# A nanobody against an Erysipelotrichales transcriptional regulator

Picture a glutamate near the end of a helix, with a lysine on one side, a glycine on the other and a phenylalanine close by in the fold. That was the centre of our site, on a transcriptional regulator from Erysipelotrichales, and our binder was a nanobody. Every structure and every change in binding here came from a computer model, with nothing measured.

The target: MVKIYQSFNDIPSIFESKLRIQLLSYLHVAPFTFSKLKKMCNYSDGKIVGQLNVLIKEGYITQKKEIVNNKPQSTYTISEFGNQQFIDYIEFIKKLK

The starting nanobody: QVQLQESGGGLVQAGGSLRLSCAASGSIVSDYPMGWYRQAPGKQRELVAAISRSGVIAYANSVKGRFTISRDNAANTVYLQMNSLKPEDTAVYYCNVQAPDRSGIYQEYWGQGTQVTVSS

Folding the sequences together gives this model.
Amino acid sequence: MVKIYQSFNDIPSIFESKLRIQLLSYLHVAPFTFSKLKKMCNYSDGKIVGQLNVLIKEGYITQKKEIVNNKPQSTYTISEFGNQQFIDYIEFIKKLK
Amino acid sequence: QVQLQESGGGLVQAGGSLRLSCAASGSIVSDYPMGWYRQAPGKQRELVAAISRSGVIAYANSVKGRFTISRDNAANTVYLQMNSLKPEDTAVYYCNVQAPDRSGIYQEYWGQGTQVTVSS
């Protein structure tokens, strides 16, 4: 991947939230349900849902609703766009050291 | 109900240019993330270029410097300007948007695709 970040001003505002960075770090590895993301985050359900929705609206992640064992569940997956943006952000941060 | 219609594909010689268009209905292109993807025979569909709601743009490494994504909000259309085309760019190109369905759940919507063939 060619880096698109050359300065702090190039960093998208999506990365200004610790919770959004944390969620992307999980979803970069694998898809997760809301229940699993909730267990990995020390935030209220409403705050986690709110930040997942910001990521969805900006195209970083996708959501899939399913019925599993007669219960509705949402599974979240990082998009190709989101994955590329997260890697670029991490590579920029790594070069600051 | 979101509908996407791609156009602008065709046969072109290597080194040539094409401009793909994706006309949207049922949603406003500036409100939602949109992108161009391509699929060559026997290969997985891959991201070519995407633009977020806030205007953040990404390109696949293989097209950087040659392709440009843009939006025309007045025409409700997203474009992909493809310059310096190579035979490796031969694929069906798909437009994509993430937008809410009737229940408010964001879904991916895809166009039918437009064929781009680059001869050597």

Numbering runs sequentially along each chain, without an antibody scheme. At the outset, the binder's CDR2 lay over the target's Glu58 and Phe81, its CDR1 met Lys57 through Gly59, and its CDR3 reached from Ile56 to the strand carrying Thr62 and Lys65. A script chose the edits, all in the binder, and each variant was compared with the parent sequence, meaning the best design up to that point.

## The exposed strand and Glu58

We began with Met34→Asn + Ile105→Leu. Met34 in CDR1 had no steady contact with the target, while Ile105 in CDR3 rested against the target's Lys65. The pair was predicted to enhance affinity and became the parent sequence. Asn34 stayed out of contact, but Leu105 reached the target's Gln63 as well as Lys65. Leucine branches farther from the backbone and may have fitted these long side chains better, though neither edit was tried alone.

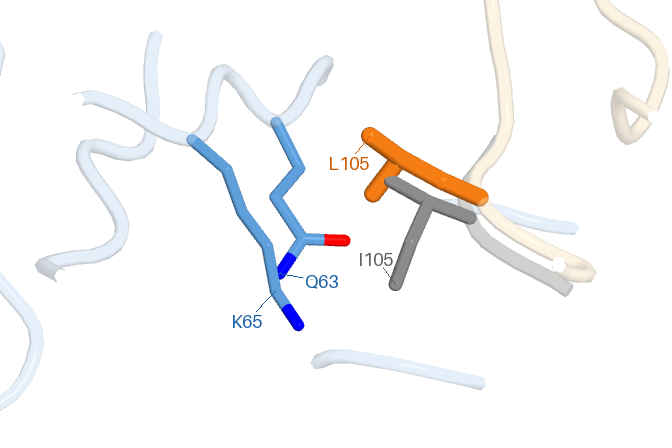
Ile105→Leu beside the target's Gln63 and Lys65, with the old side chain gray, the new one orange and target residues blue. Only one of the repeated predictions is pictured each time, with dashes for its possible hydrogen bonds; some don't hold up in repeat predictions, and the text doesn't count them.

Next came Arg53→Leu in CDR2, where the arginine lay against the target's Glu58 and formed a salt bridge with it. Against the parent sequence, the prediction came out worse. Leucine touched Lys57 and Glu58, but nonpolar contact apparently could not replace a positive charge beside a carboxylate.

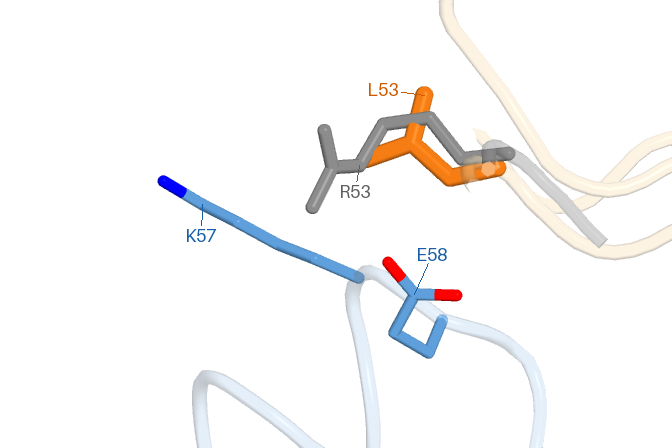
Arg53→Leu with the target's Lys57 and Glu58.

Ser52→Lys changed the neighbouring residue, which hydrogen-bonded to the target's Glu58 and touched Phe81. This variant was likely a far poorer binder, and the model could not place it reliably. A positive charge near Glu58 sounds attractive, but lysine was probably too long for the space serine had filled.

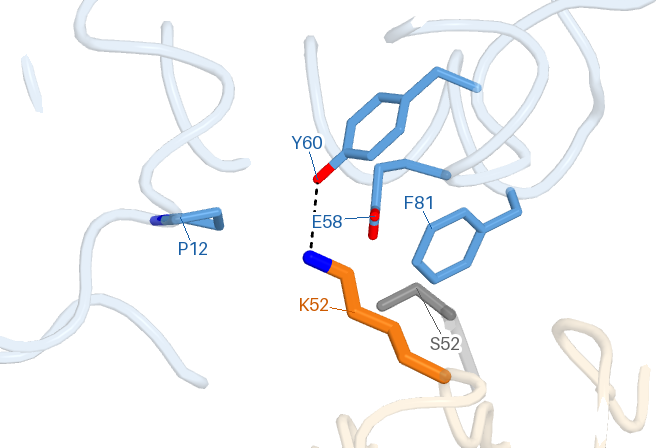
Ser52→Lys among the target's Pro12, Glu58, Tyr60 and Phe81.

Ser52→Asn + Leu105→His altered that same serine, together with the leucine lying on the target's Gln63 and Lys65. The combination was predicted to be neutral for affinity, so the parent sequence stayed. Asn52 bonded to both the side chain and backbone of Glu58 and still touched Phe81, while His105 bonded to Lys65 but left Gln63. The binder's Ser54 lost its backbone hydrogen bond to Glu58. Gains and losses may have cancelled.

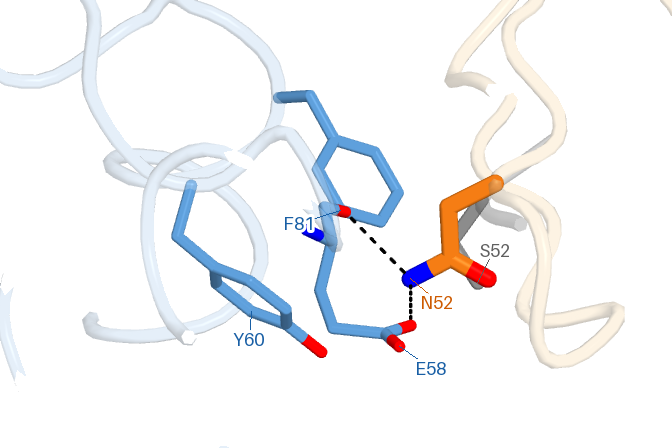
Ser52→Asn with the target's Glu58, Tyr60 and Phe81.

## The surface around Gly59 and Thr62

Glu108→Arg reversed the charge of a CDR3 residue that leaned on the target's Thr62. The computed comparison came out better, and the edit was carried forward. Arginine touched the same threonine, and elsewhere the binder's Arg53 picked up contact with Lys57. No new salt bridge appeared, and the contacts did not really explain the gain.

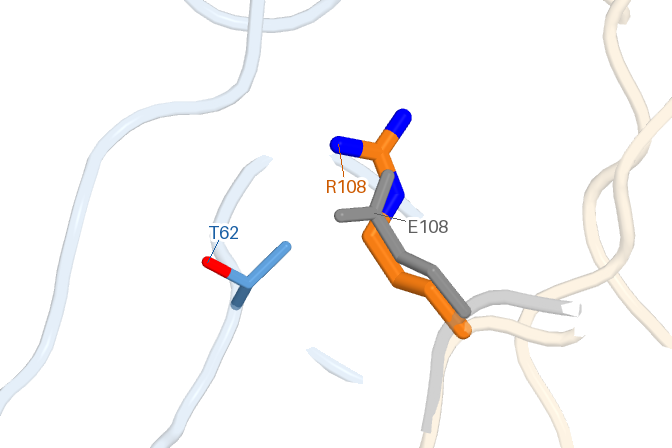
Glu108→Arg next to the target's Thr62.

In CDR1, Pro33→Arg replaced a ring nestled against the target's Lys57, Glu58 and Gly59. The result was expected to bind far more weakly, and no dependable arrangement of the complex emerged. Proline is compact and stiffens a loop, so a long, flexible arginine may have both crowded this surface and loosened CDR1.

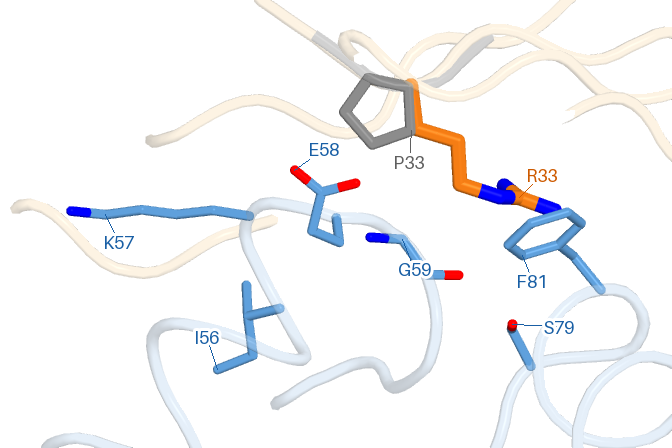
Pro33→Arg laid onto the earlier design's pose, with the target's Ile56 through Gly59, Ser79 and Phe81.

Then came Gln98→Phe in CDR3, where glutamine hydrogen-bonded to the backbone of the target's Ile56 and Ile61. The substitution was predicted to raise affinity and joined the parent sequence. Phenylalanine gave up those bonds and lay across Ile56, Gly59 and Thr62. Glycine has no side chain, so it plausibly left room for a flat ring to cover the surface.

The rest of the interface shifted too. The binder's Ser52 drew closer to Glu58, its Ile57 backbone bonded to Gln85 and its Ala58 met Gln84, while Pro33 eased away from Lys57, and Arg53 from both Lys57 and Glu58.

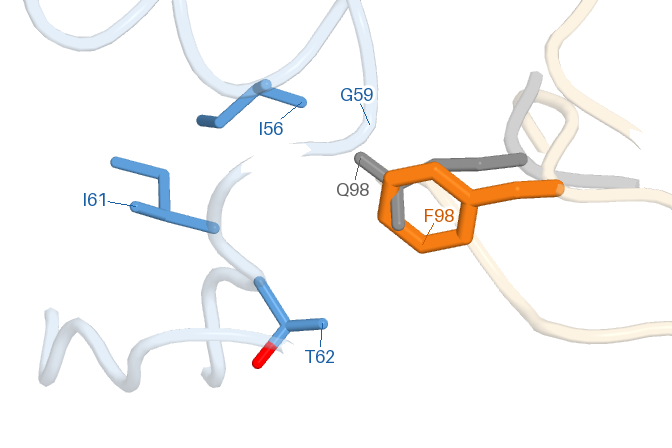
Gln98→Phe with the target's Ile56, Gly59, Ile61 and Thr62.

Phe98→Asn exchanged the ring covering the target's Ile56, Gly59 and Thr62 for a short amide. Relative to the parent sequence, the prediction was far worse. Asparagine bonded to the Ile56 backbone, but the contacts gained alongside phenylalanine at binder positions 52, 57 and 58 disappeared. The ring seemed to matter both for local coverage and for how the whole nanobody sat.

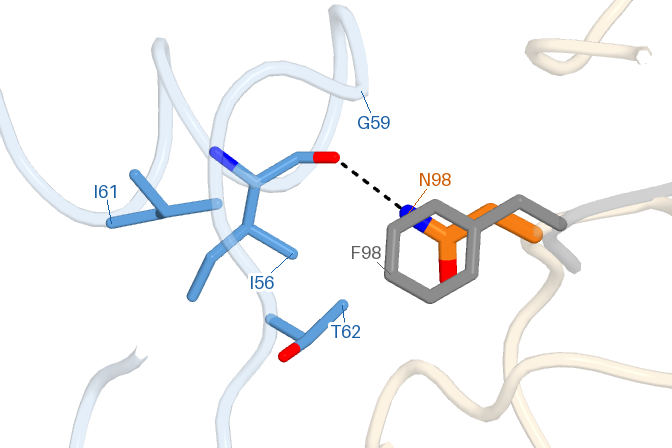
Phe98→Asn with the target's Ile56, Gly59, Ile61 and Thr62.

Ser52→Asp + Phe98→Tyr changed both the serine between the target's Glu58 and Phe81 and the ring over Gly59. This was likely a much weaker binder, for which the model found no convincing placement. Aspartate would have set a negative charge against Glu58, a plausible cause, although this variant could not separate the two edits.

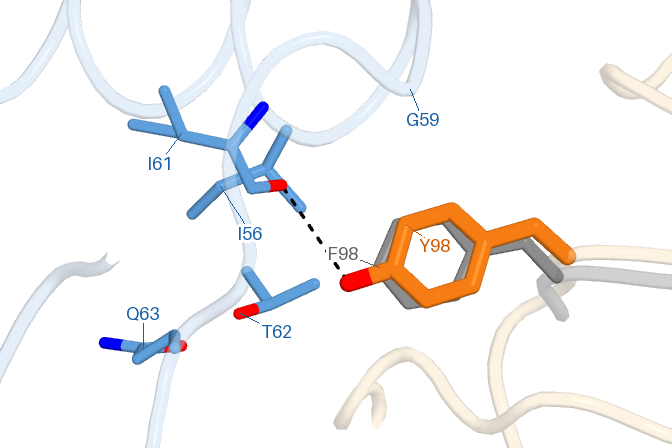
Phe98→Tyr with the target's Ile56, Gly59, Ile61, Thr62 and Gln63.

## Where CDR2 and CDR3 met the helix and strand

Arg53→Lys came next, at a position that now only grazed the target's Lys57 and Glu58. The substitution left predicted affinity about unchanged and was not kept. Lysine made equally faint contact, which suggested that either positive side chain could serve near Glu58.

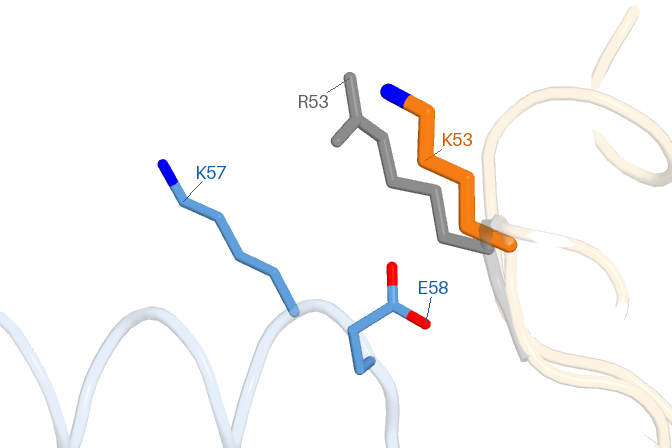
Arg53→Lys near the target's Lys57 and Glu58.

Arg53→Leu + Phe98→Gln removed that lightly engaged arginine and the ring on the target's Ile56, Gly59 and Thr62. Set against the parent sequence, it was computed to be far worse. Leu53 touched Lys57 and Glu58, and Gln98 recovered its bonds to the target backbone, but the binder's Leu47 and Ile57 lost their backbone bonds to Glu80 and Gln85. Both changes ran against earlier single-edit results, so both probably contributed.

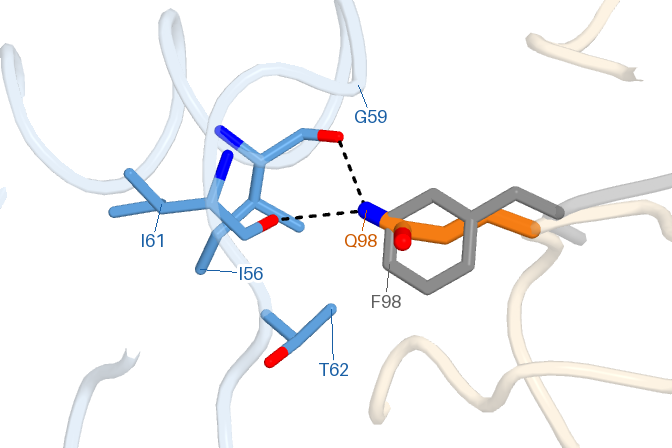
Phe98→Gln with the target's Ile56, Gly59, Ile61 and Thr62.

Ser54→Tyr altered a CDR2 residue that held the target's Glu58 through backbone and side-chain hydrogen bonds. The variant was likely a far poorer binder, and its position on the target was left uncertain. Tyrosine also carries a hydroxyl, but presumably too far from the backbone to reproduce serine's close grip.

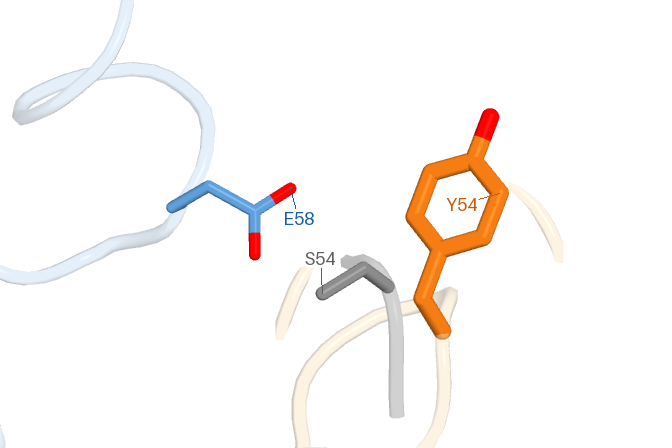
Ser54→Tyr laid onto the earlier design's pose, beside the target's Glu58.

Ser54→Met + Tyr106→Arg changed that same partner of Glu58, along with a CDR3 tyrosine resting on the target's Ile56 and Lys57. The pair was predicted to reduce affinity greatly, with no trustworthy model of the complex. Methionine lacks the serine hydroxyl, and arginine would have traded an aromatic face for a positive charge near Lys57. Either could have been responsible.

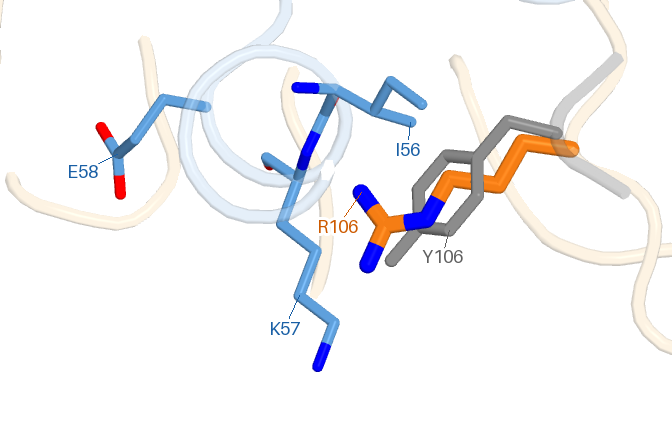
Tyr106→Arg laid onto the earlier design's pose, with the target's Ile56, Lys57 and Glu58.

Phe98→Tyr, on its own, added a hydroxyl to the ring over the target's Ile56, Gly59 and Thr62. The prediction came out worse than for the parent sequence. Tyrosine kept those contacts and even bonded to the Ile61 backbone, so perhaps that bond did not repay taking the hydroxyl out of water. The loss was smaller than with Ser52→Asp included, which implicated the aspartate in that earlier result.

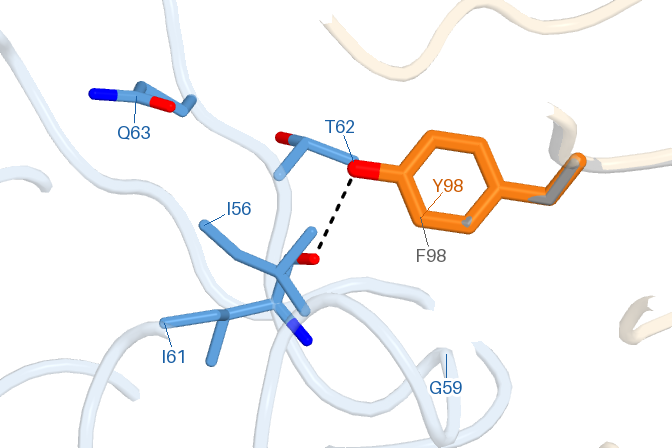
Phe98→Tyr with the target's Ile56, Gly59, Ile61, Thr62 and Gln63.

Ser52→Thr added a methyl group to the serine that bonded to the target's Glu58 and touched Phe81. This variant was expected to bind far less well. Threonine kept serine's contacts, but the binder's Ser54 lost its backbone bond to Glu58, and its Ala58 left Gln84. Since the larger asparagine had been tolerated in a paired edit, branching close to the backbone was a likelier problem than size alone.

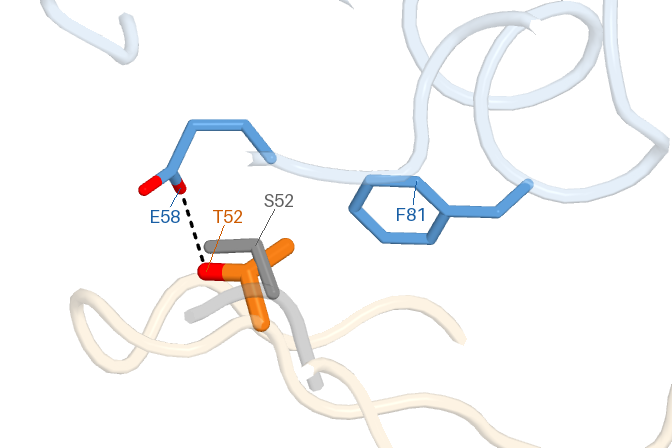
Ser52→Thr with the target's Glu58 and Phe81.

Leu105→Trp enlarged the side chain lying on the target's Gln63 and Lys65. The substitution was predicted to lower affinity. Tryptophan touched the same residues, so its extra bulk seemed to buy nothing, though the contacts did not explain the loss.

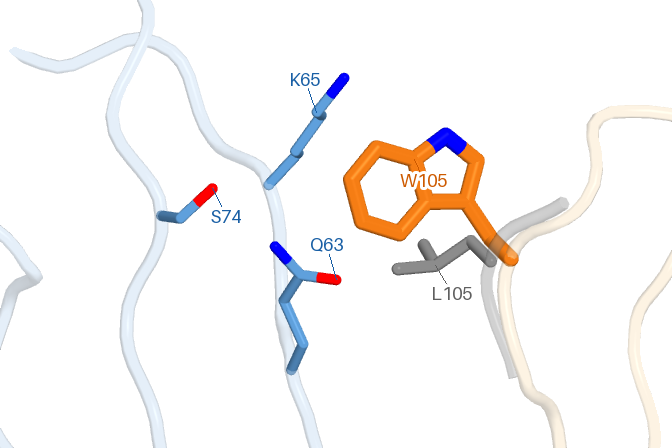
Leu105→Trp with the target's Gln63, Lys65 and Ser74.

## The whole interface

The best design carried Met34→Asn + Gln98→Phe + Ile105→Leu + Glu108→Arg. It was predicted to bind far better than the starting nanobody, with a confidently modelled interface.

Its sequence: QVQLQESGGGLVQAGGSLRLSCAASGSIVSDYPNGWYRQAPGKQRELVAAISRSGVIAYANSVKGRFTISRDNAANTVYLQMNSLKPEDTAVYYCNVFAPDRSGLYQRYWGQGTQVTVSS

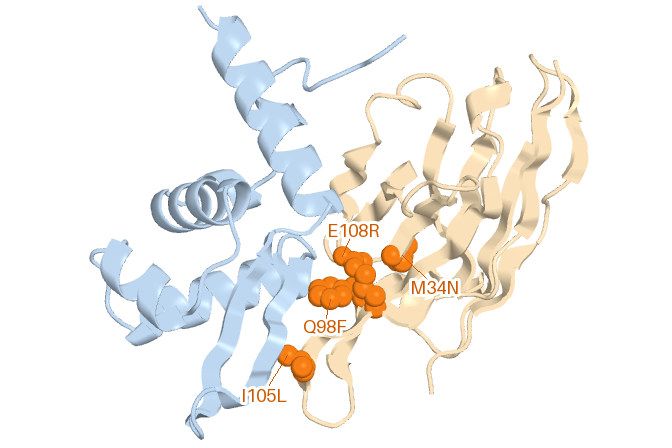
The final complex, with the target pale blue, the binder pale orange and side chains that differ from the start as orange spheres.

So what did this target want? Around its Glu58 and Phe81, the predictions favored small hydrogen-bonding serines at binder positions 52 and 54, a compact proline at 33 and a positive side chain at 53. Over its Ile56, Gly59 and Thr62, they favored phenylalanine at 98, ahead of tyrosine or an amide. Leucine at 105 sat well along Gln63 and Lys65, and arginine was preferred to glutamate at 108, although it had no steady contact in the final model.

Tyr106 remained against the target's Ile56 and Lys57, but was never changed alone. Untested support came from the binder's Ala50, Val56 and Ala58 around Phe81, and from polar contacts with the target's Glu80, Gln84, Gln85 and Asp88.

The predictions argued against long, branched or acidic side chains at 52, bulk at 33, 54 or 105, and removal of the charge at 53. Above all, they favored leaving the close fit around Glu58 undisturbed and covering the surface at Gly59 with a plain aromatic ring.